User: A lysine on one helix of the phage gp6-like head-tail connector protein is modelled between acidic side chains from both halves of an antibody Fv. What does this target want from a binder?

Target: MMLEQVKKYLRIDESEDDDFLALLINAAKLDLKDSGVSEPKEKDERYDLAVMLYCALHYENRDPSLKIDKLNFAYQSLILKLKRYGDVDESSTF

Starting Fv: VH: EVQLVESGGGLIQPGGSLRLSCSASEFDIIEYQMTWVRQAPGKGLEWVSIIVYLGVTYYADSVKGRFSISRDDSRNTLYLQMNSLRAEDTAVYYCARHNPTVSGGTAHDIFDIWGQGTMVTVSS VL: QSALTQPPSASGSPGQSVTISCTGTRSNIGANNFVSWYQQHPGKAPKLIISETSKRPSGVPARFSGSKSGNRASLTVSGLQTEDEADYYCSSEVVGTFVHVFGTGTKVTVL

Here is the predicted structure of the unmutated complex.
Amino acid sequence: MMLEQVKKYLRIDESEDDDFLALLINAAKLDLKDSGVSEPKEKDERYDLAVMLYCALHYENRDPSLKIDKLNFAYQSLILKLKRYGDVDESSTF
Amino acid sequence: EVQLVESGGGLIQPGGSLRLSCSASEFDIIEYQMTWVRQAPGKGLEWVSIIVYLGVTYYADSVKGRFSISRDDSRNTLYLQMNSLRAEDTAVYYCARHNPTVSGGTAHDIFDIWGQGTMVTVSS
Amino acid sequence: QSALTQPPSASGSPGQSVTISCTGTRSNIGANNFVSWYQQHPGKAPKLIISETSKRPSGVPARFSGSKSGNRASLTVSGLQTEDEADYYCSSEVVGTFVHVFGTGTKVTVL
């Protein structure tokens, strides 16, 4: 249940933003696909964390703080890792 | 200099608890994934636990449910809470920095900075 | 998760080459996992010597090299020197997780 995981780590106790968070989860999957990372067929905790980082970036993105830079660094780092381990989109070369 | 220093080891009876600390110098632990690795006397390295982005934690099966990794960003300190200790938990405990990189630098999945270790002895 | 399998020991005379194997499974080595290697002298903390399967961090002598084929990684120490006498461990991350695994360790003796 990705939505529950997103809410857990973003510390969201209420459900009023559930529809918006569901849209962010889908947007994360599309952004990852555009970056060369396809949704894995089996559960992948690294992919799930990348989705959660995307949601953190776009849900909590109203306050310009150093936290945003660190979250983006982590997101880009996970994209690079996922592309290299061979359980992602085969569009990348070598 | 970039440095990790562990503390909190000692002698404890089985069933007891200890909390290990790992103080970081000249880098912010929130920017890295942080790890505990242990080594029983005369034995090899055993990965114990990692804390990754957003504070998500993972544990070796041998310690799951008994150990808890955490960090305090304001004190720049990593912790390992060890409960229900057993004789087989006797080891030197190292903290290590797991270096993530972006832009084509050094790869992920490396432990690039290690502390000197702290000895935990569990005996009756 | 099972440890990666390494030979318990290896030896060579100064100037010779020693190769240490690190054998795992598809999930921890064979799925394009990066393998790292660590050197540990007695009483000391481990030190990274190989990253990304075959890359040397700054300050690591050129005589250390790494490679991987299938489910097996290898560390070669060419031109063996007395200070290379140490324990060596491989390590990788299990695919789909943040779980890490170390090899069983290899004690290198310089004769």

Model: That lysine, K81, pairs with VH D109 and VL E93. Nearby, VH Y53, VH L54 and VL F98 share a nonpolar surface formed by the target's L49, M52, L53, A74 and L78. All structures here are predicted, and every outcome comes from scoring their interfaces, with nothing measured. Binder residues carry VH or VL, target residues have no prefix, and numbering runs sequentially along each chain.

User: What does VL F98->K do?

Model: The phenylalanine, in CDR-L3, rests against R46, L49 and L78. With lysine the design ranks far worse than the start, which remains the incumbent. No reliable pose emerges, probably because a positive charge suits neither the leucines nor the arginine.

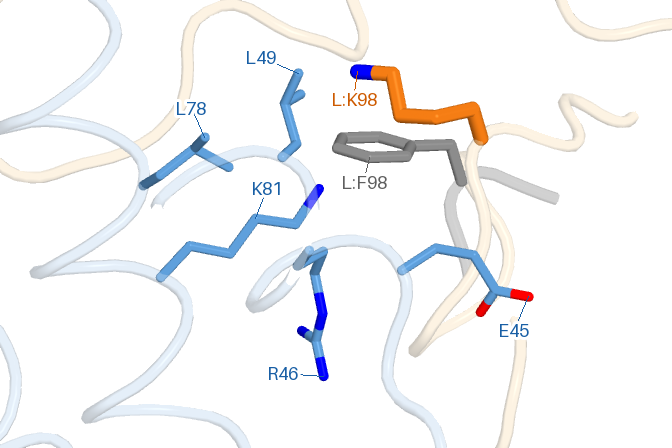
VL F98->K, with the old side chain gray, the new one orange, and target residues including R46, L49 and L78 blue. Here and below, any dashes link polar atoms that lie close in one sampled model; only those that persist from model to model count as bonds in the text.

User: And VH V56->M?

Model: This CDR-H2 valine touches Y9. The replacement is computed to be unfavorable. Methionine also reaches L49 and M52, but VH Y53 loses L53 and VL F98 loses L78, suggesting that the longer chain crowds its neighbors.

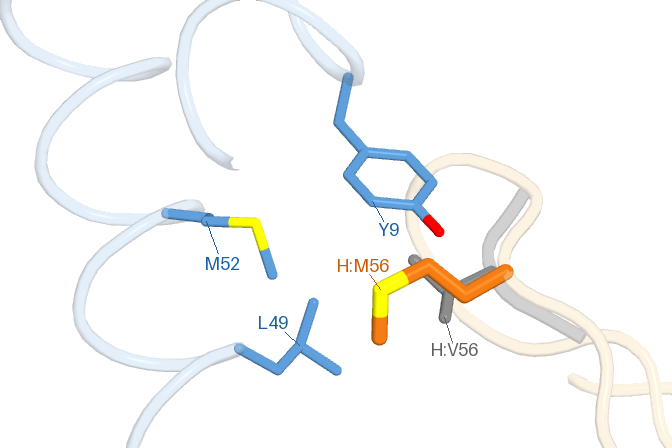
VH V56->M beside Y9, L49 and M52.

User: How about VH E31->V, VH D109->Y and VL F34->V together?

Model: VH E31 forms a salt bridge with K70, VH D109 does so with K81, and VL F34 lies against R84. The design comes out behind in the prediction. VH V31 touches K70 and F73, VH Y109 leans on K81 and hydrogen-bonds to its backbone, VL V34 has no lasting partner, and the pose shifts. Losing the charge pairs may be the cost, though no replacement is isolated.

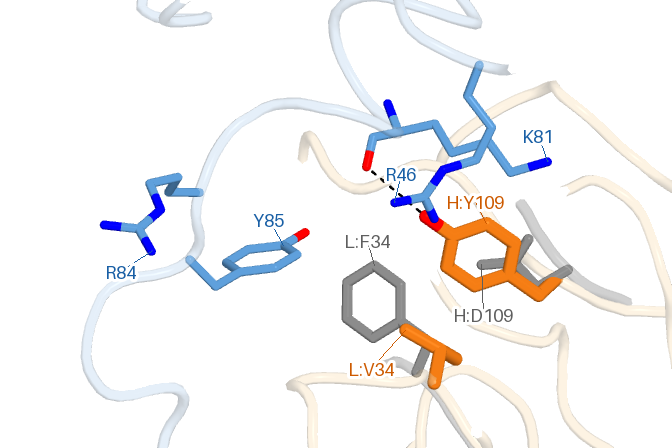
VH D109->Y and VL F34->V with R46, K81, R84 and Y85.

User: What happens with VH L54->F?

Model: The CDR-H2 leucine sits on L49, M52 and L53. Phenylalanine is far inferior by the score. It keeps those partners and adds Y9 and A56, while VL F98 loses L78. The ring presumably fits this patch less well despite touching more of it.

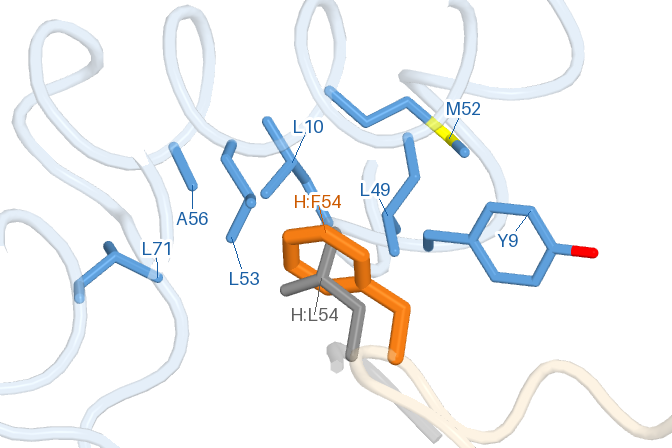
VH L54->F among Y9, L49, M52, L53 and A56.

User: What about VH L54->I, VL E93->Y and VL F98->Y?

Model: VH L54 and VL F98 share L49, and VL E93 pairs with R46 and K81. This design ranks far worse, and its placement on the target is uncertain. A branch nearer the backbone, a lost negative charge or a hydroxyl near leucines could each contribute.

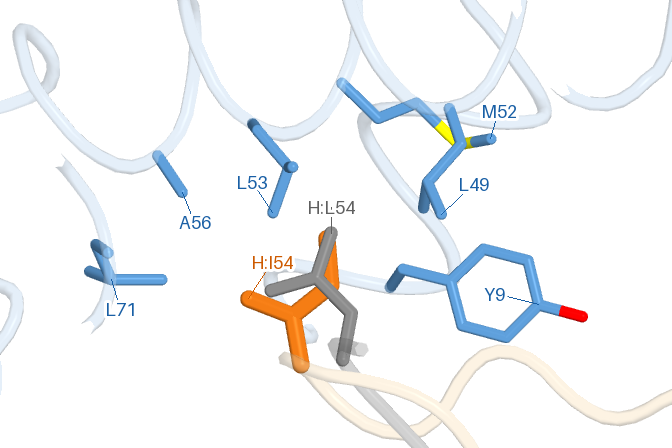
VH L54->I near L49, M52 and L53.

User: And VH L54->K, VH T101->D and VL F98->L?

Model: VH L54 and VL F98 cover the nonpolar surface, while VH T101 in CDR-H3 only grazes F73 and S77. The combination is computed to be strongly unfavorable, with no dependable pose. Burying a lysine is plausibly costly, but the new aspartate and the missing ring may matter too.

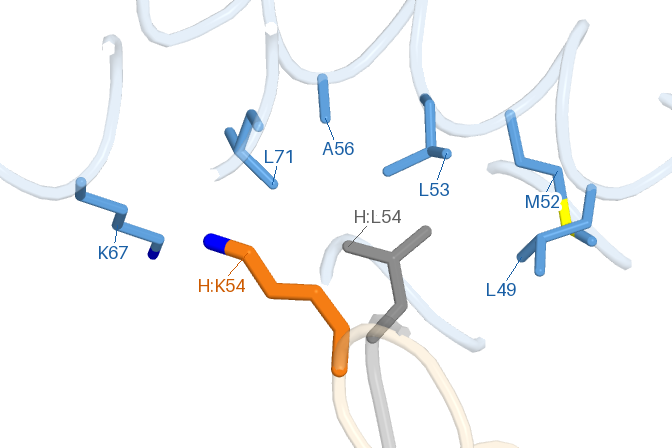
VH L54->K, overlaid on the earlier design's pose, with L49, M52 and L53.

User: What does VH Y53->Q do?

Model: This CDR-H2 tyrosine contacts L49, L53 and A74. The design ranks better and becomes the incumbent. Glutamine keeps only A74, while VL F98 gains E45 and VL E93 loses its salt bridge to R46. A slimmer, flexible side chain may let the loops settle, although the contacts alone do not explain the gain.

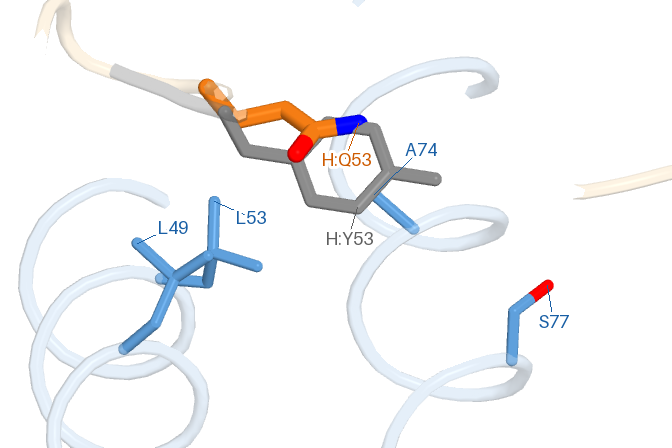
VH Y53->Q with L49, L53, A74 and S77.

User: With VH Q53 kept, what about VH Y58->N, VH T101->I and VL N32->H?

Model: VH Y58 lies against E45, VH T101 brushes F73, and VL N32 in CDR-L1 hydrogen-bonds with R84. The design ranks about level, so the incumbent stays. VH N58 hydrogen-bonds to E45, VH I101 has no steady partner, and VL H32 meets Y85 and V88. VL E93 regains its R46 bridge while VL F98 loses L78, so gains and losses may cancel.

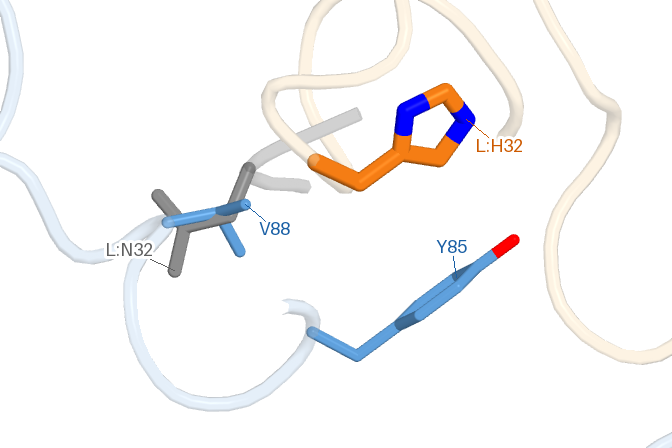
VL N32->H by Y85 and V88, with the old binder overlaid on the new pose.

User: And VH L54->Y, VH T101->I and VL N33->T?

Model: VH L54 covers L49, M52 and L53, VH T101 skims F73, and VL N33 touches Y85. The design comes out far behind, with no trustworthy pose. The tyrosine is the likeliest cause, given how phenylalanine fares there alone.

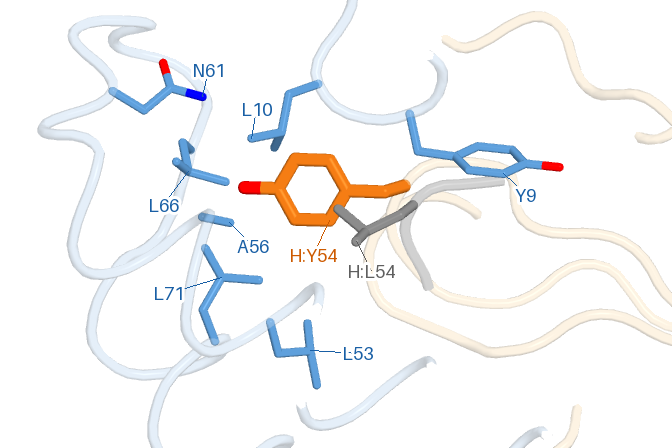
VH L54->Y near Y9, L53, A56 and L71.

User: What about VH H98->L, VH P100->V and VL T53->D?

Model: The VH residues lie in CDR-H3 and the VL residue in CDR-L2, and none consistently touches the target. This design comes out ahead in the prediction, and all three replacements join the incumbent. VH V100 now rests on F73, the other two still lack steady contact, and VL F98 gains a backbone hydrogen bond to E45. Covering the aromatic ring may help, as may freeing the loop from proline, but the credit cannot be divided.

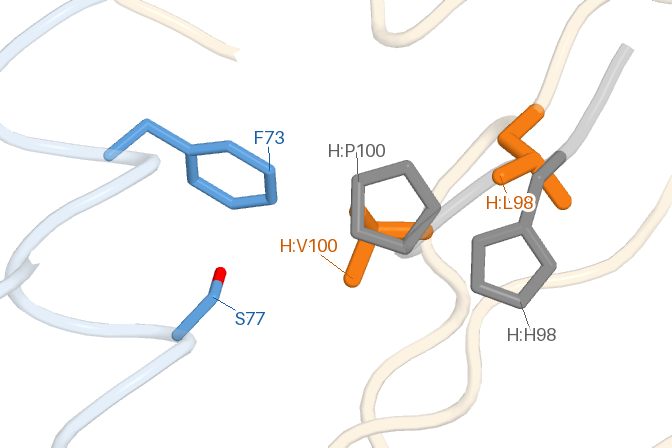
VH P100->V and VH H98->L with F73 and S77.

User: How do VH E31->W, VH L54->Q and VL V95->E fare?

Model: In the new incumbent, VH E31 touches K70, VH L54 touches M52 and L53, and VL V95 has no regular partner. The design is far inferior by the score. VH W31 spreads over K67, K70 and L71, VH Q54 keeps only L53, and VL E95 grazes R46. A polar amide probably suits the nonpolar patch poorly, though it is not tested alone.

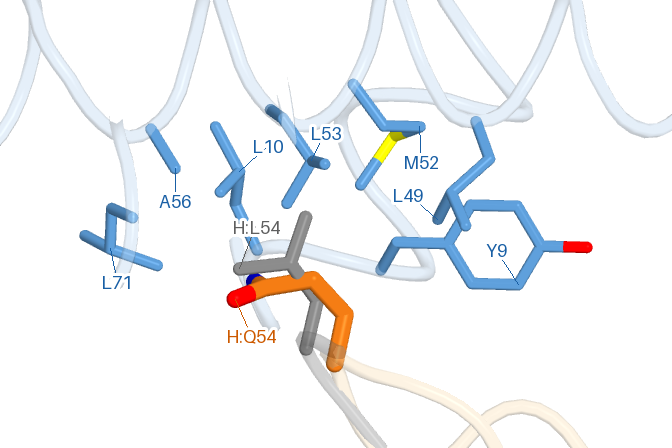
VH L54->Q beside L49, M52 and L53.

User: And VH L54->I, VH T106->I and VL F98->W?

Model: VH L54 sits on M52 and L53, VH T106 just reaches L80, and VL F98 spans E45, R46, L49 and L78. The design ranks far worse. VH I54 adds L49, VH I106 remains marginal, and VL W98 keeps its partners except L78. Both VH I54 and VL W98 are still hydrophobic, so shape seems the likelier problem.

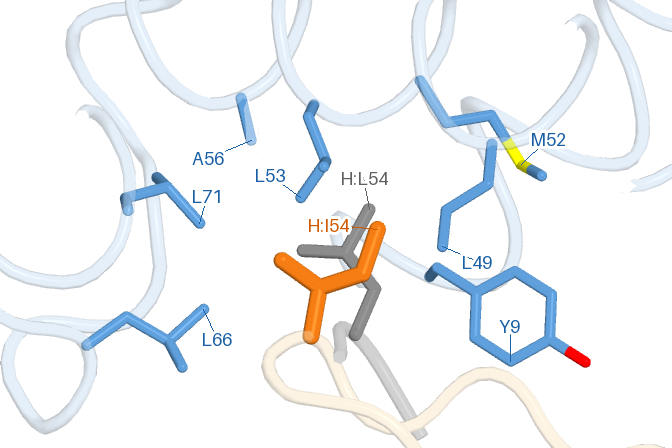
VH L54->I among Y9, L49, M52 and L53.

User: What of VH L54->M, VH G105->R and VL A31->V?

Model: VH L54 again starts on M52 and L53, VH G105 brushes L80, and VL A31 has no stable contact. The set is computed to be strongly unfavorable. VH M54 extends to Y9 and A56, VH R105 still only brushes L80, and VL V31 makes a backbone hydrogen bond to R84. Meanwhile VH A107 loses K81 and VL N32 loses V88. Methionine may fit poorly, or CDR-H3 may need its flexible glycine.

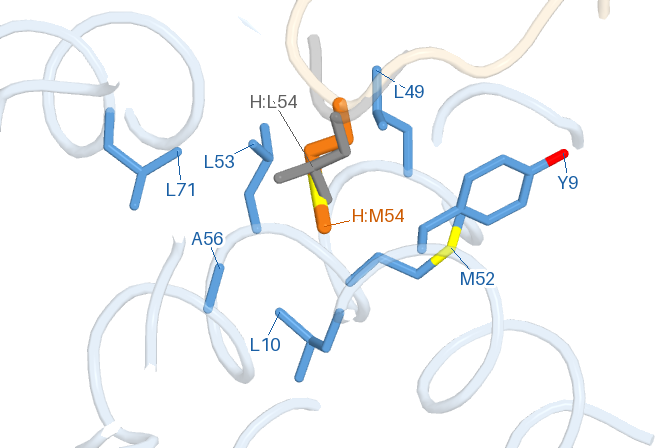
VH L54->M with Y9, M52, L53 and A56.

User: What does VH Y58->F do alone?

Model: The CDR-H2 tyrosine lies against E45. The design is roughly even with the incumbent and is not kept. Phenylalanine holds the same contact, suggesting that the hydroxyl is dispensable.

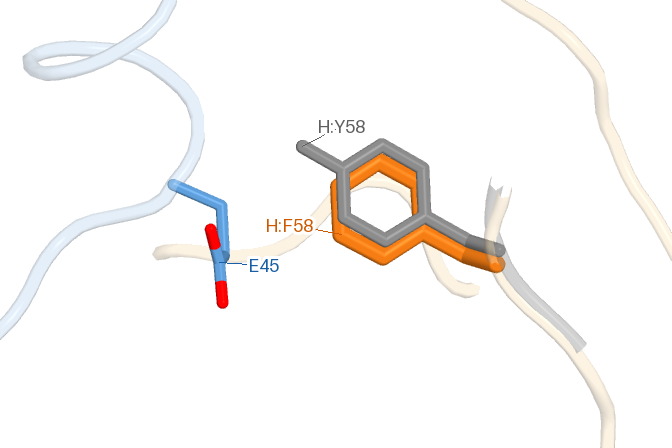
VH Y58->F next to E45.

User: And VH Y58->F with VH I29->L and VH T101->I?

Model: Of the three, only VH Y58 steadily touches the target, at E45. The ranking is essentially unchanged, and the incumbent stands. VH F58 keeps E45 and the other two find no lasting partner, which may be why they are tolerated.

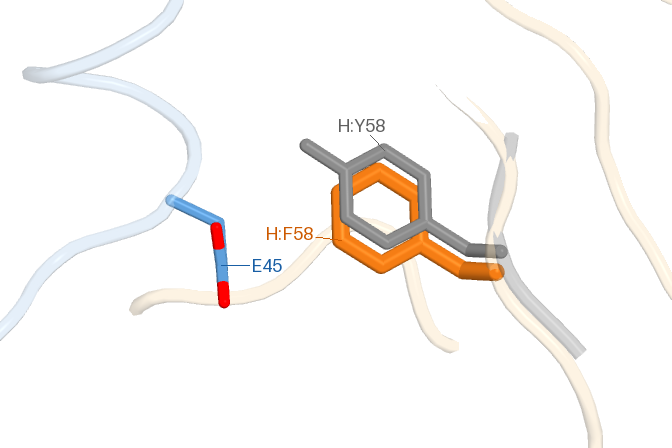
VH Y58->F and the target's E45.

User: What about VH V102->K, VL N32->Y and VL T97->K?

Model: VH V102 skims F73 and L80, VL N32 touches V88, and VL T97 grazes E45 and R46. The design about ties with the incumbent, which stays. VH K102 lies along F73, S77 and L80 and hydrogen-bonds to S77. VL Y32 covers R84, Y85 and V88, and VL K97 meets E45 with a backbone hydrogen bond to R46. The cost of ordering and desolvating long side chains may offset these additions.

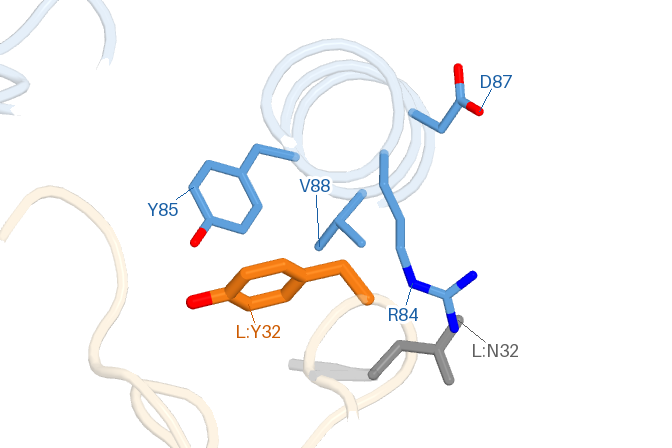
VL N32->Y with R84, Y85, D87 and V88.

User: And VH L54->P, VH D109->T and VL E93->R?

Model: VH L54 covers M52 and L53, and both acids pair with K81. The design comes out far behind, and the prediction settles on no convincing pose. Proline may distort CDR-H2, while K81 loses its acidic partners and would face a like charge.

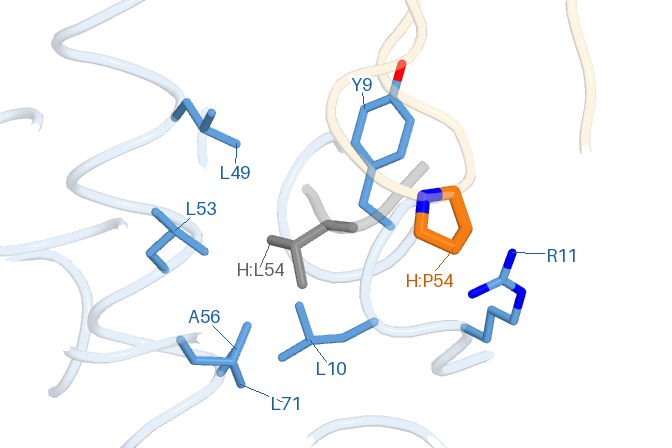
VH L54->P, overlaid on the earlier design's pose, with Y9, L49 and L53.

User: Which design stands best overall?

Model: The incumbent, carrying VH Y53->Q, VH H98->L, VH P100->V and VL T53->D. It ranks far better than the start, and its interface is predicted with confidence.

Final Fv: VH: EVQLVESGGGLIQPGGSLRLSCSASEFDIIEYQMTWVRQAPGKGLEWVSIIVQLGVTYYADSVKGRFSISRDDSRNTLYLQMNSLRAEDTAVYYCARLNVTVSGGTAHDIFDIWGQGTMVTVSS VL: QSALTQPPSASGSPGQSVTISCTGTRSNIGANNFVSWYQQHPGKAPKLIISEDSKRPSGVPARFSGSKSGNRASLTVSGLQTEDEADYYCSSEVVGTFVHVFGTGTKVTVL

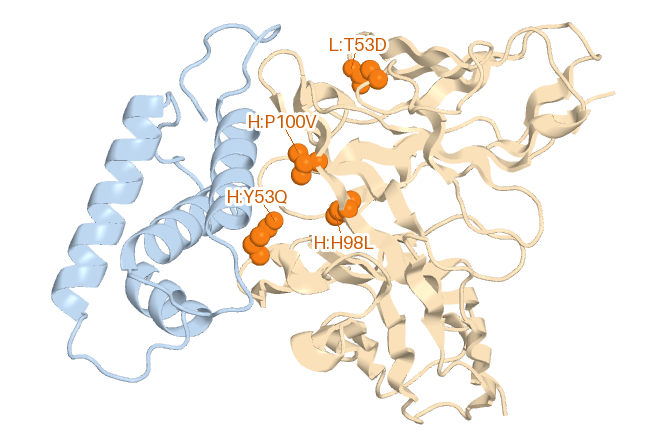
The whole final complex, with the target pale blue, the binder pale orange, and side chains that differ from the start as orange spheres.

User: So what does this target want?

Model: The predictions favor closely fitted nonpolar side chains at the center: VH L54 on M52 and L53, and VL F98 across E45, R46, L49 and L78. Every design replacing either ranks far worse, though only VH L54->F and VL F98->K show this in isolation. Beside them, the smaller options come out ahead, with VH V56 on Y9 and VH Q53 on A74.

The favored design also keeps the acids VH D109 and VL E93 at K81, holds E45 through the CDR-L3 backbone, and places the nonpolar VH V100 on F73, although none of these is tested separately. VH Y58, VH T101, VH V102 and VL N32 tolerate the changes seen in the level-ranking designs. The predictions argue against charge or extra bulk on the nonpolar patch, against stripping the acids from K81, and against assuming that more contacts mean stronger predicted binding.